# Mutating a helical minibinder against a T9SS sorting domain

A threonine sits on a β-strand in this binding site, its hydroxyl group surrounded by valine, leucine and methionine side chains, with a lysine nearby. It belongs to the target, a T9SS type A sorting domain-containing protein from a Rhodothermaceae bacterium.

Target sequence: MRGARTSIQRDPAEIPNGFTLSQNYPNPFNPQTKIEFEMKDGGFAKLKVYDVLGREVATLVDEHLAAGKYTATFNAANTLASGTYVYQLEVAGHRLSGKMMLVK

Starting binder, 93 residues: DDDLDFRLDLFEIMRDFVEEFADQVERRMKKRGASKDDLKRFRRKRRNFREDAEELLEEFEEAREDDDDLVRRAYEILQDANREFIRFYLKYS

Here is the predicted structure of the unmutated complex.
Amino acid sequence: MRGARTSIQRDPAEIPNGFTLSQNYPNPFNPQTKIEFEMKDGGFAKLKVYDVLGREVATLVDEHLAAGKYTATFNAANTLASGTYVYQLEVAGHRLSGKMMLVK
Amino acid sequence: DDDLDFRLDLFEIMRDFVEEFADQVERRMKKRGASKDDLKRFRRKRRNFREDAEELLEEFEEAREDDDDLVRRAYEILQDANREFIRFYLKYS
Repeated sequence: MRGARTSIQRDPAEIPNGFTLSQNYPNPFNPQTKIEFEMKDGGFAKLKVYDVLGREVATLVDEHLAAGKYTATFNAANTLASGTYVYQLEVAGHRLSGKMMLVK
Repeated sequence: DDDLDFRLDLFEIMRDFVEEFADQVERRMKKRGASKDDLKRFRRKRRNFREDAEELLEEFEEAREDDDDLVRRAYEILQDANREFIRFYLKYS
């Protein structure tokens, strides 16, 4: 099952030196925020959003991606409560996390 | 055990993030000319959050296994604080 729909955009300019996951911007957000990440190698990427109980509330990325820089756009569903959410990128054996504040 | 250690680490991370947000809210309130009464009220809620969170951390450190009650109370402390801090954030946005 998938969460809220998102879009992802790749910057083809440079191949990154590593795998990174940036702080979302804006933060706090309402209802839209952007999450940037980098992949030095291609692989299957999963970027998911969880509430503070660890329940998955959205899937932003769940596909094979080439090396590059990416921006995922998260639009919080109207049913999500204001509060703290965690986003986690899993790719090529790496697991990176960030925290964000939804303020409706 | 390992699950309990994970829960403790997660709660500490979340507590720190909520406190960072509270600090942002207080700075915003000052910049937007919040009354002395509102600042006093907000600082009391920050203090109550810190005290409640510290008490729960001590209980986590003393626990031997995951306890549904500890997890529920952690959620309540974080969500109660978020609700109050967000209310002030919106008032002074």

The threonine is target Thr84. At the start, binder helix 1 meets the site through Ile13, Met14, Phe17 and Phe21, and helix 3 through Tyr75, Asn82, Ile86, Tyr89 and Leu90. Each trial mutates the best binder so far, called the reference, and is compared with it. All structures and binding outcomes here are computed predictions, not measurements.

## Trial 1: F17N/N82Y

Q: What happens when binder Phe17 becomes asparagine and Asn82 becomes tyrosine?

A: The modelled interface deteriorates sharply. In the reference, binder Phe17 lies against target Thr84, Lys99, Met100 and Met101, while binder Asn82 touches target Gly83 and Met101 and hydrogen-bonds to Thr84. The mutant cannot be placed reliably on the target, and this trial cannot separate the two mutations.

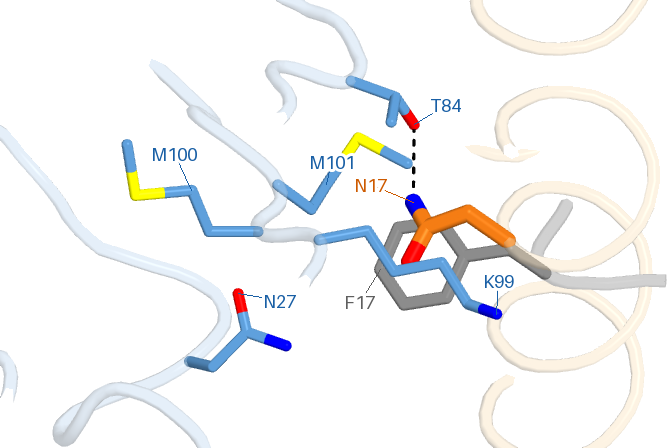
F17N near target Thr84, Lys99 and Met101, with the old side chain gray, the new one orange and target residues blue. These views use one predicted model apiece and draw its polar contacts as dashes; the text goes by what most predictions agree on, which may be fewer bonds.

## Trial 2: Y89Q

Q: How does glutamine fare in place of Tyr89 on binder helix 3?

A: It is predicted to impair binding severely. The tyrosine rests on target Pro28 and Val103, nonpolar partners that suit an aromatic ring. Losing that cover may explain the result, although the mutant has no dependable bound structure to inspect.

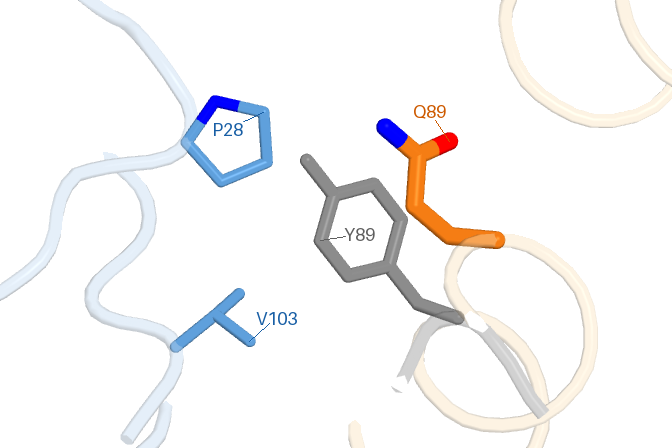
Y89Q with target Pro28 and Val103.

## Trial 3: I86F

Q: What does phenylalanine do in place of Ile86 on binder helix 3?

A: The predicted effect is negative. Isoleucine fits against target Ser82 and Val103. Phenylalanine is also hydrophobic, but its larger, flat ring may fit that space poorly; how this mutant sits on the target remains uncertain.

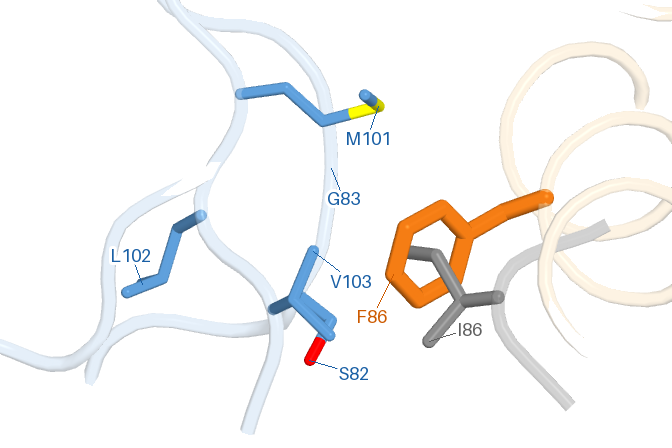
I86F with target Ser82, Gly83, Met101 and Val103.

## Trial 4: M14H

Q: What follows when histidine replaces Met14 on binder helix 1?

A: The modelled interface improves, and M14H enters the reference. Methionine touches target Val52, Thr84 and Val86. Histidine stays against Val52 and Thr84, reaches target Tyr85 and hydrogen-bonds to Thr84, so it probably suits this spot by combining packing with a polar partner for the hydroxyl. Elsewhere, binder Leu10 gains contact with target Leu53, while binder Asn82 loses its bond to target Thr84 and its contact with Met101.

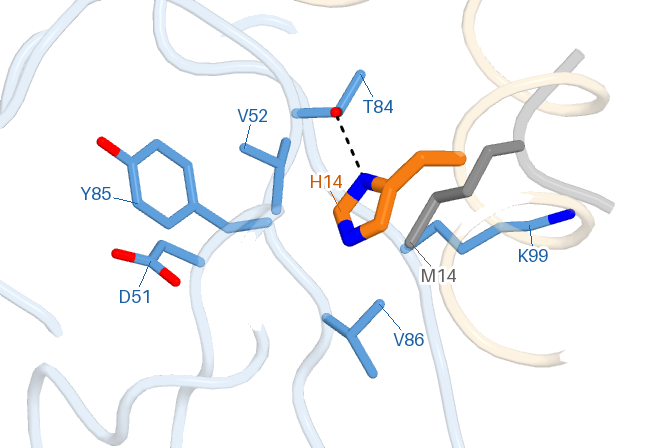
M14H with target Val52, Thr84, Tyr85 and Val86.

## Trial 5: Q79E

Q: What comes of turning Gln79 on binder helix 3 into glutamate?

A: The mutation is predicted to destabilize the complex. It adds a negative charge with little change in shape. Both side chains only graze target Val52, Ala81 and Ser82, so the contacts do not explain the loss.

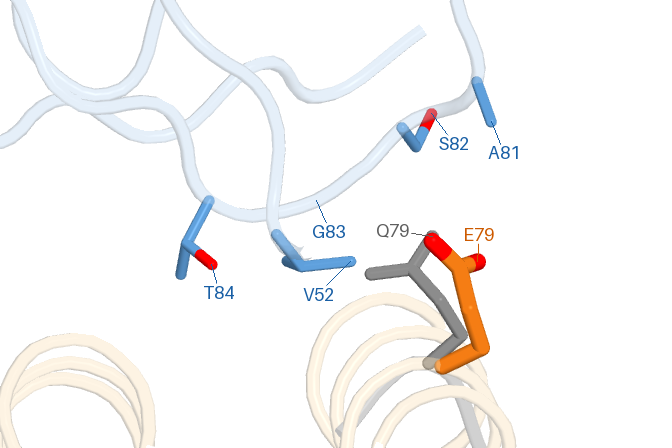
Q79E with target Val52, Ala81 and Ser82.

## Trial 6: F17S

Q: How does a small serine compare with binder Phe17?

A: It is predicted to be harmless, with no clear gain, and the reference stays. Serine gives up the ring's contacts with target Met100 and Met101, keeps Lys99 and hydrogen-bonds to Thr84. Binder His14 also gains a bond to the backbone of target Asp51. The new polar interactions may offset the lost packing.

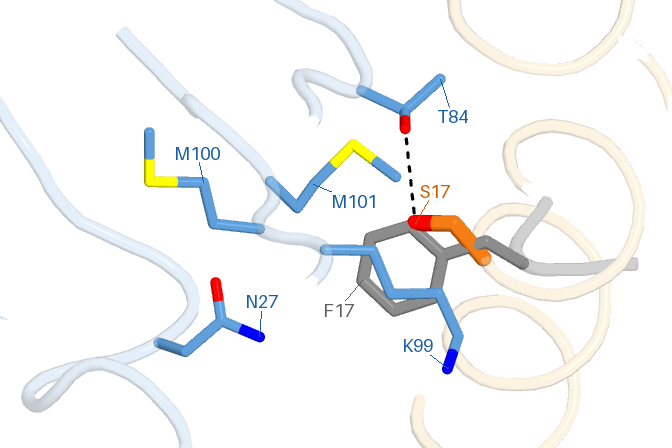
F17S with target Thr84, Lys99, Met100 and Met101.

## Trial 7: Q24D

Q: What is the effect of aspartate in place of Gln24 on binder helix 1?

A: The predicted effect is neutral, and the mutation is not kept. Glutamine only brushes target Pro28, and aspartate makes no lasting contact, so there seems to be little to lose at this edge.

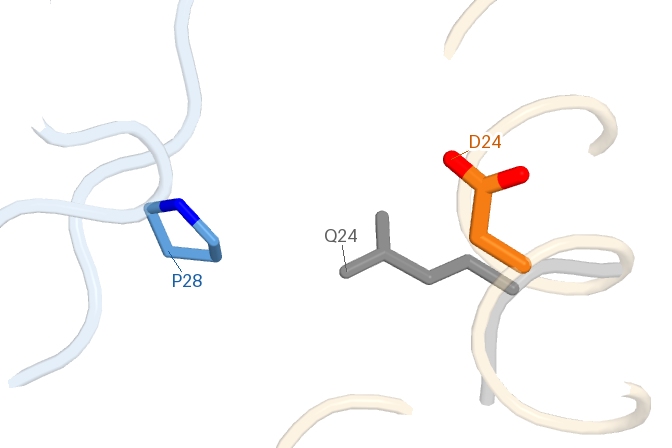
Q24D with target Pro28.

## Trial 8: F17N

Q: What happens when binder Phe17 becomes asparagine as a single mutation?

A: It is predicted to improve binding and is carried forward. Asparagine touches target Thr84 and Lys99 and hydrogen-bonds to both Thr84 and the backbone of Met100. Its amide can donate and accept hydrogen bonds and reaches farther than serine, which plausibly explains the advantage. Binder Ile13, His14 and Val18 gain contacts with target Val86, Asp51 and Thr84 respectively, while binder Leu10 leaves target Leu53.

This casts suspicion on N82Y in trial 1, although that design also lacks binder His14.

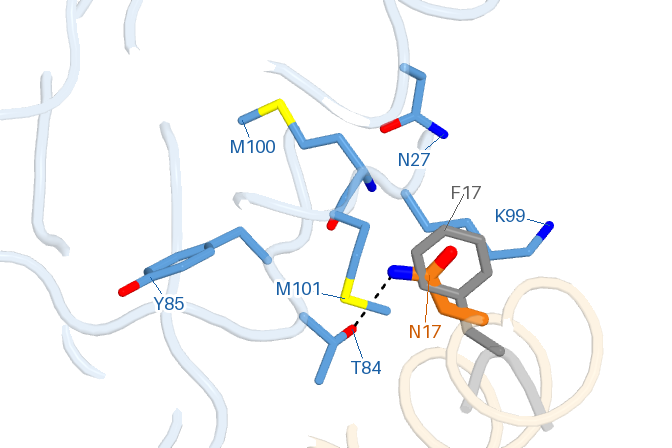
F17N with target Thr84, Tyr85, Lys99 and Met100.

## Trial 9: H14Q

Q: How does glutamine compare with binder His14?

A: The modelled interface holds steady, and the reference keeps histidine. Glutamine makes the same hydrogen bonds to target Thr84 and the Asp51 backbone, though it misses Tyr85. Binder Asn17 shifts a bond from target Thr84 to the Tyr85 backbone, and binder Asn82 bonds to Thr84 again. Hydrogen bonding at binder position 14 seems to matter more than the ring.

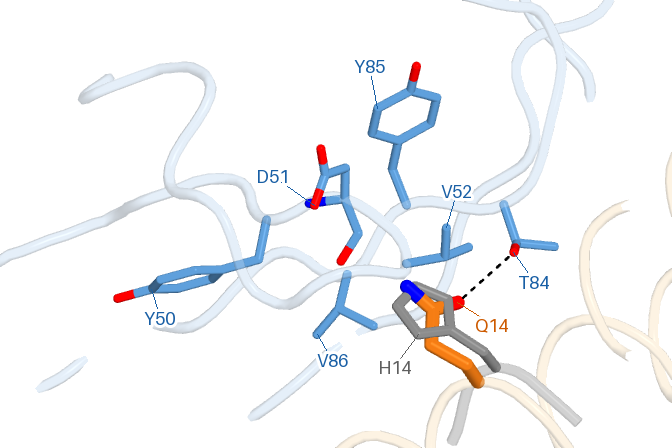
H14Q with target Asp51, Val52, Thr84 and Tyr85.

## Trial 10: F42L

Q: What does leucine do in place of Phe42 on binder helix 2?

A: It is predicted to stabilize the complex and joins the reference. Neither residue has a lasting contact with the target. Binder Phe6 now meets target Tyr50, and binder Asn82 trades target Gly83 for Met101. An adjustment between the binder's helices is possible, but the contacts give no direct explanation.

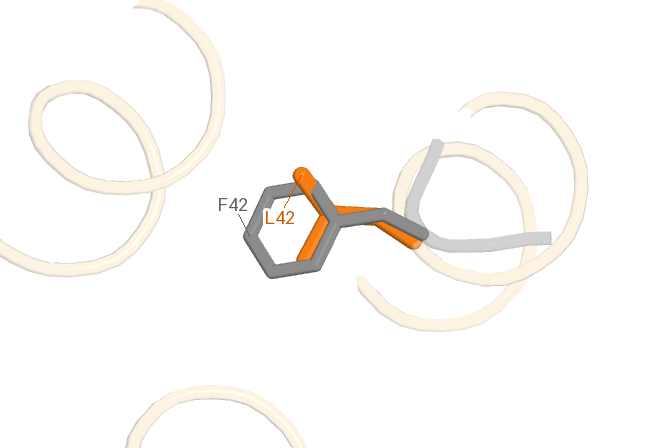
F42L, with no target residue close enough to be drawn.

## Trial 11: R7M

Q: What follows when Arg7 on binder helix 1 becomes methionine?

A: Predicted binding is about the same, so arginine stays. Methionine reaches target Gly54, whereas arginine has no stable partner on the target. Glycine offers little surface, which may be why the added contact counts for little.

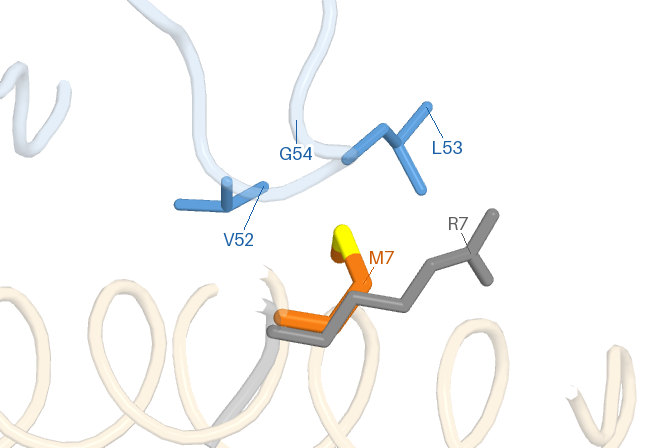
R7M with target Val52, Leu53 and Gly54.

## Trial 12: N17S/Y75K

Q: What happens with serine for binder Asn17 and lysine for Tyr75 on helix 3?

A: The pair is predicted to be harmful. Serine retains the bond to target Thr84 and the contact with Lys99 but loses the bond to the Met100 backbone. Lysine, like tyrosine, lies against target Val52 and Leu53, though it brings a charge to that nonpolar patch. Trials 6 and 8 suggest that serine contributes to the loss; the lysine's share is unknown.

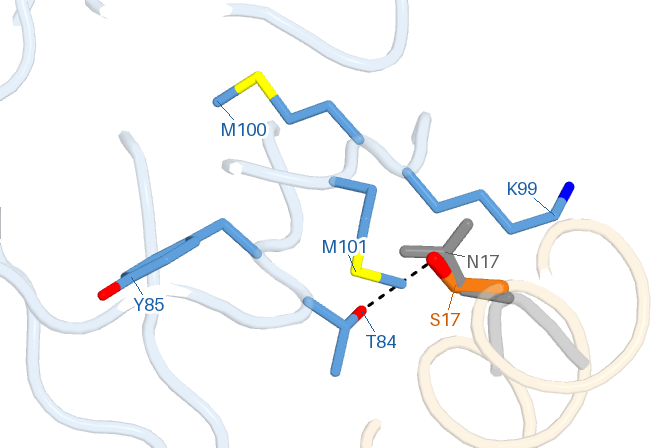
N17S with target Thr84, Lys99 and Met100.

## Trial 13: N17M

Q: How does methionine fare in place of binder Asn17?

A: The modelled interface deteriorates. Methionine spreads over target Thr84, Tyr85, Val86 and Lys99 but loses asparagine's hydrogen bonds. Other contacts shift too: binder Leu10 moves from target Val86 to Val52 and Leu53, and binder Phe6 leaves target Tyr50. Nonpolar contact here apparently does not repay the loss of the amide.

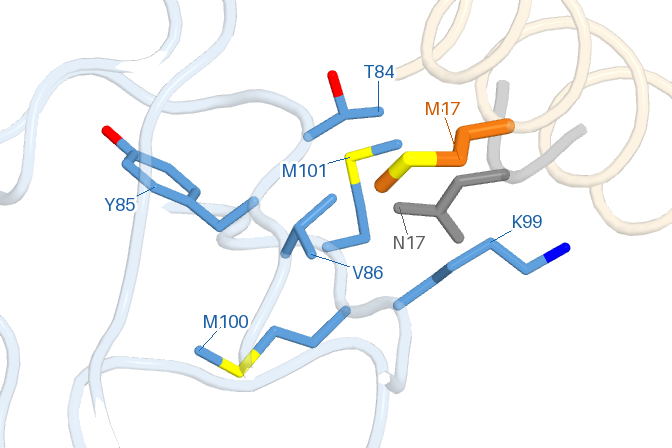
N17M with target Thr84, Tyr85, Val86 and Lys99.

## Trial 14: D16P

Q: What is the effect of proline in place of Asp16 on binder helix 1?

A: The predicted effect is strongly negative. Either residue only skims target Lys99, so the contacts offer no explanation. Proline lacks the backbone NH needed for helical hydrogen bonding, and it probably disturbs the helix that carries binder His14 and Asn17.

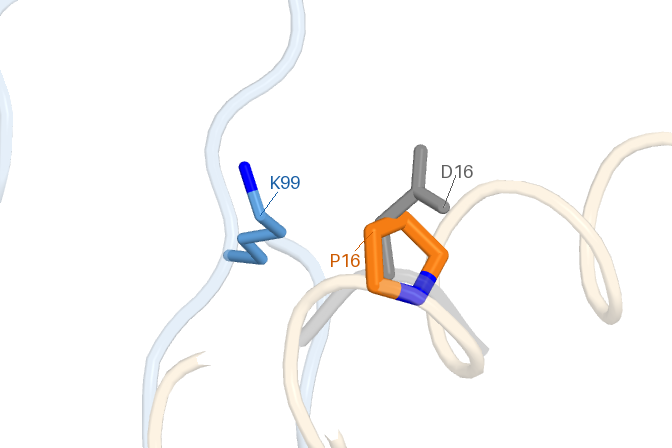
D16P with target Lys99.

## Trial 15: F21Y/L90N

Q: What comes of changing binder Phe21 to tyrosine and Leu90 to asparagine?

A: Together they are predicted to destabilize the complex greatly. Tyrosine keeps phenylalanine's contacts with target Met101 and Val103 but loses Pro28, as does binder Tyr89. Asparagine loses leucine's hold on target Val103. Both mutations bring polar groups to a hydrophobic patch, a likely cost that cannot be assigned to either alone.

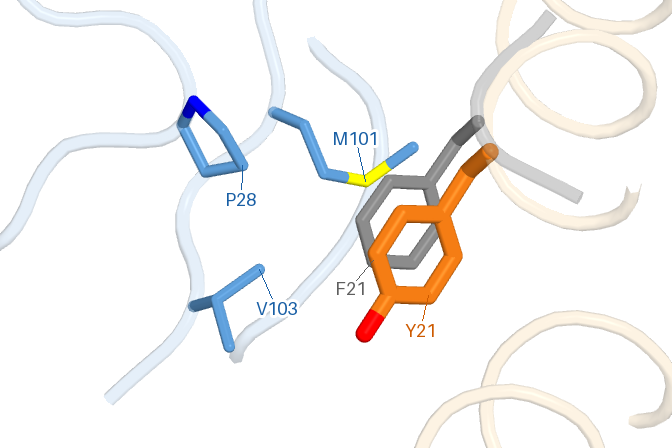
F21Y with target Pro28, Met101 and Val103.

## Trial 16: I13L/V25T

Q: What comes of changing Ile13 to leucine and Val25 to threonine, both on binder helix 1?

A: The pair is predicted to be helpful, and both enter the reference. Leucine keeps isoleucine's contacts with target Val86 and Lys99 and adds Ser97, while binder position 25 has no persistent target contact before or after. Binder Leu10 and His14 settle against target Tyr50 and Asp51 respectively, and binder Tyr89 loses target Val103. Leucine's different branching may fit the strands better, but neither mutation is tested alone.

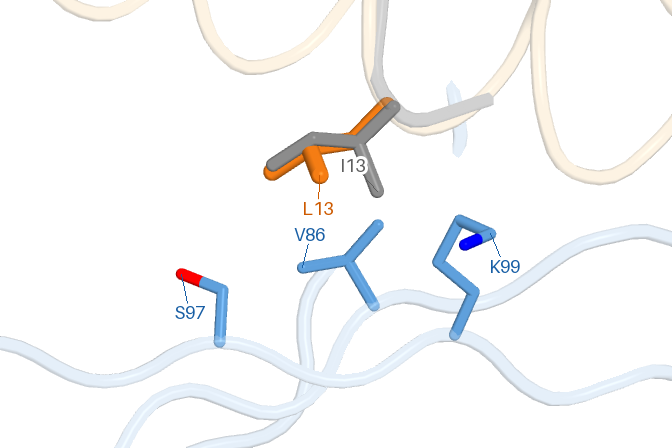
I13L with target Val86, Ser97 and Lys99.

## Trial 17: F21R

Q: How does arginine compare with binder Phe21?

A: It is predicted to impair binding greatly. Phenylalanine spans target Pro28, Met101 and Val103, whereas arginine retains only Met101. Binder Val71 also loses target Leu53, and binder Asn82 loses target Met101. A flexible, charged side chain seems a poor substitute for a ring on this nonpolar surface.

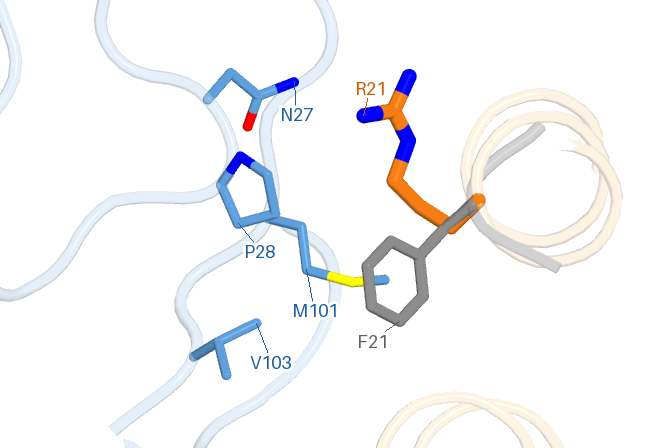
F21R with target Pro28, Met101 and Val103.

## Trial 18: N17H/Q24I

Q: What happens with histidine for binder Asn17 and isoleucine for Gln24?

A: The modelled interface deteriorates markedly. Histidine touches target Thr84, Lys99, Met100 and Met101, much as the original phenylalanine does, without asparagine's hydrogen bonds. Isoleucine loses glutamine's faint contact with target Pro28. Binder Asp16, Val18 and Val71 also part from target Lys99, Thr84 and Leu53 respectively. The missing bonds are a plausible cause, but Q24I may contribute.

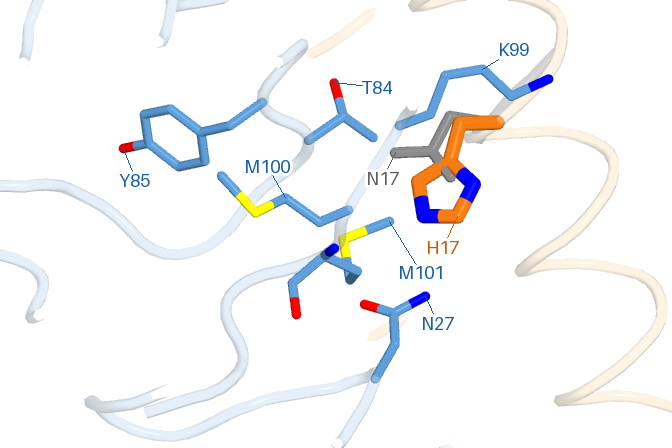
N17H with target Thr84, Lys99, Met100 and Met101.

## The final design: I13L/M14H/F17N/V25T/F42L

The best design overall is the reference from trial 16. It is predicted to bind far better than the starting binder, and its interface is modelled with confidence.

Final sequence: DDDLDFRLDLFELHRDNVEEFADQTERRMKKRGASKDDLKRLRRKRRNFREDAEELLEEFEEAREDDDDLVRRAYEILQDANREFIRFYLKYS

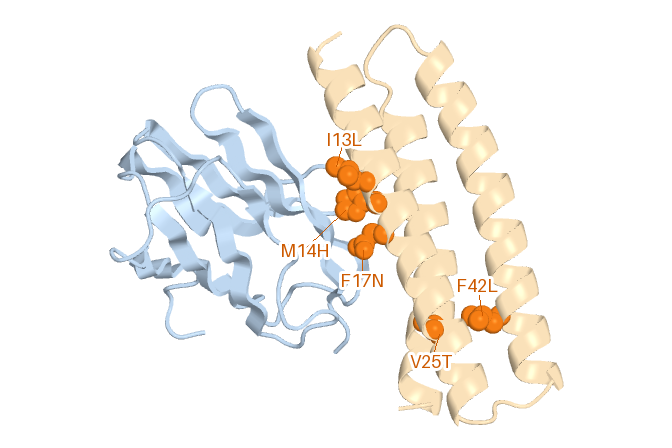
The whole final complex, with the target pale blue, the binder pale orange and side chains that differ from the start as orange spheres.

## What this target wants from a binder

Around target Thr84, the predictions favor polar side chains that also reach the target's backbone. Histidine or glutamine at binder position 14 bonds to target Thr84 and the Asp51 backbone. Asparagine at binder position 17 bonds to target Thr84 and the Met100 backbone, and designs with serine, methionine or phenylalanine there fare less well.

Around this polar center, they favor hydrophobic cover. Binder Phe21, Ile86, Tyr89 and Leu90 cover the patch formed by target Pro28, Met101 and Val103. Binder Phe6, Leu10 and Leu13 run along target Tyr50, Val86 and Ser97, and binder Val71, Tyr75 and Leu78 meet target Val52 and Leu53, although most of these positions are not tested individually. The same caution applies to the salt bridge from binder Glu20 to target Lys99. Away from the interface, leucine is favored over phenylalanine at binder position 42.

The predictions argue against proline within binder helix 1, arginine at position 21, glutamine at 89, phenylalanine at 86 and glutamate at 79. N82Y, Y75K, F21Y, L90N, N17H and Q24I also warrant caution, although each appears only as part of a pair predicted to be harmful.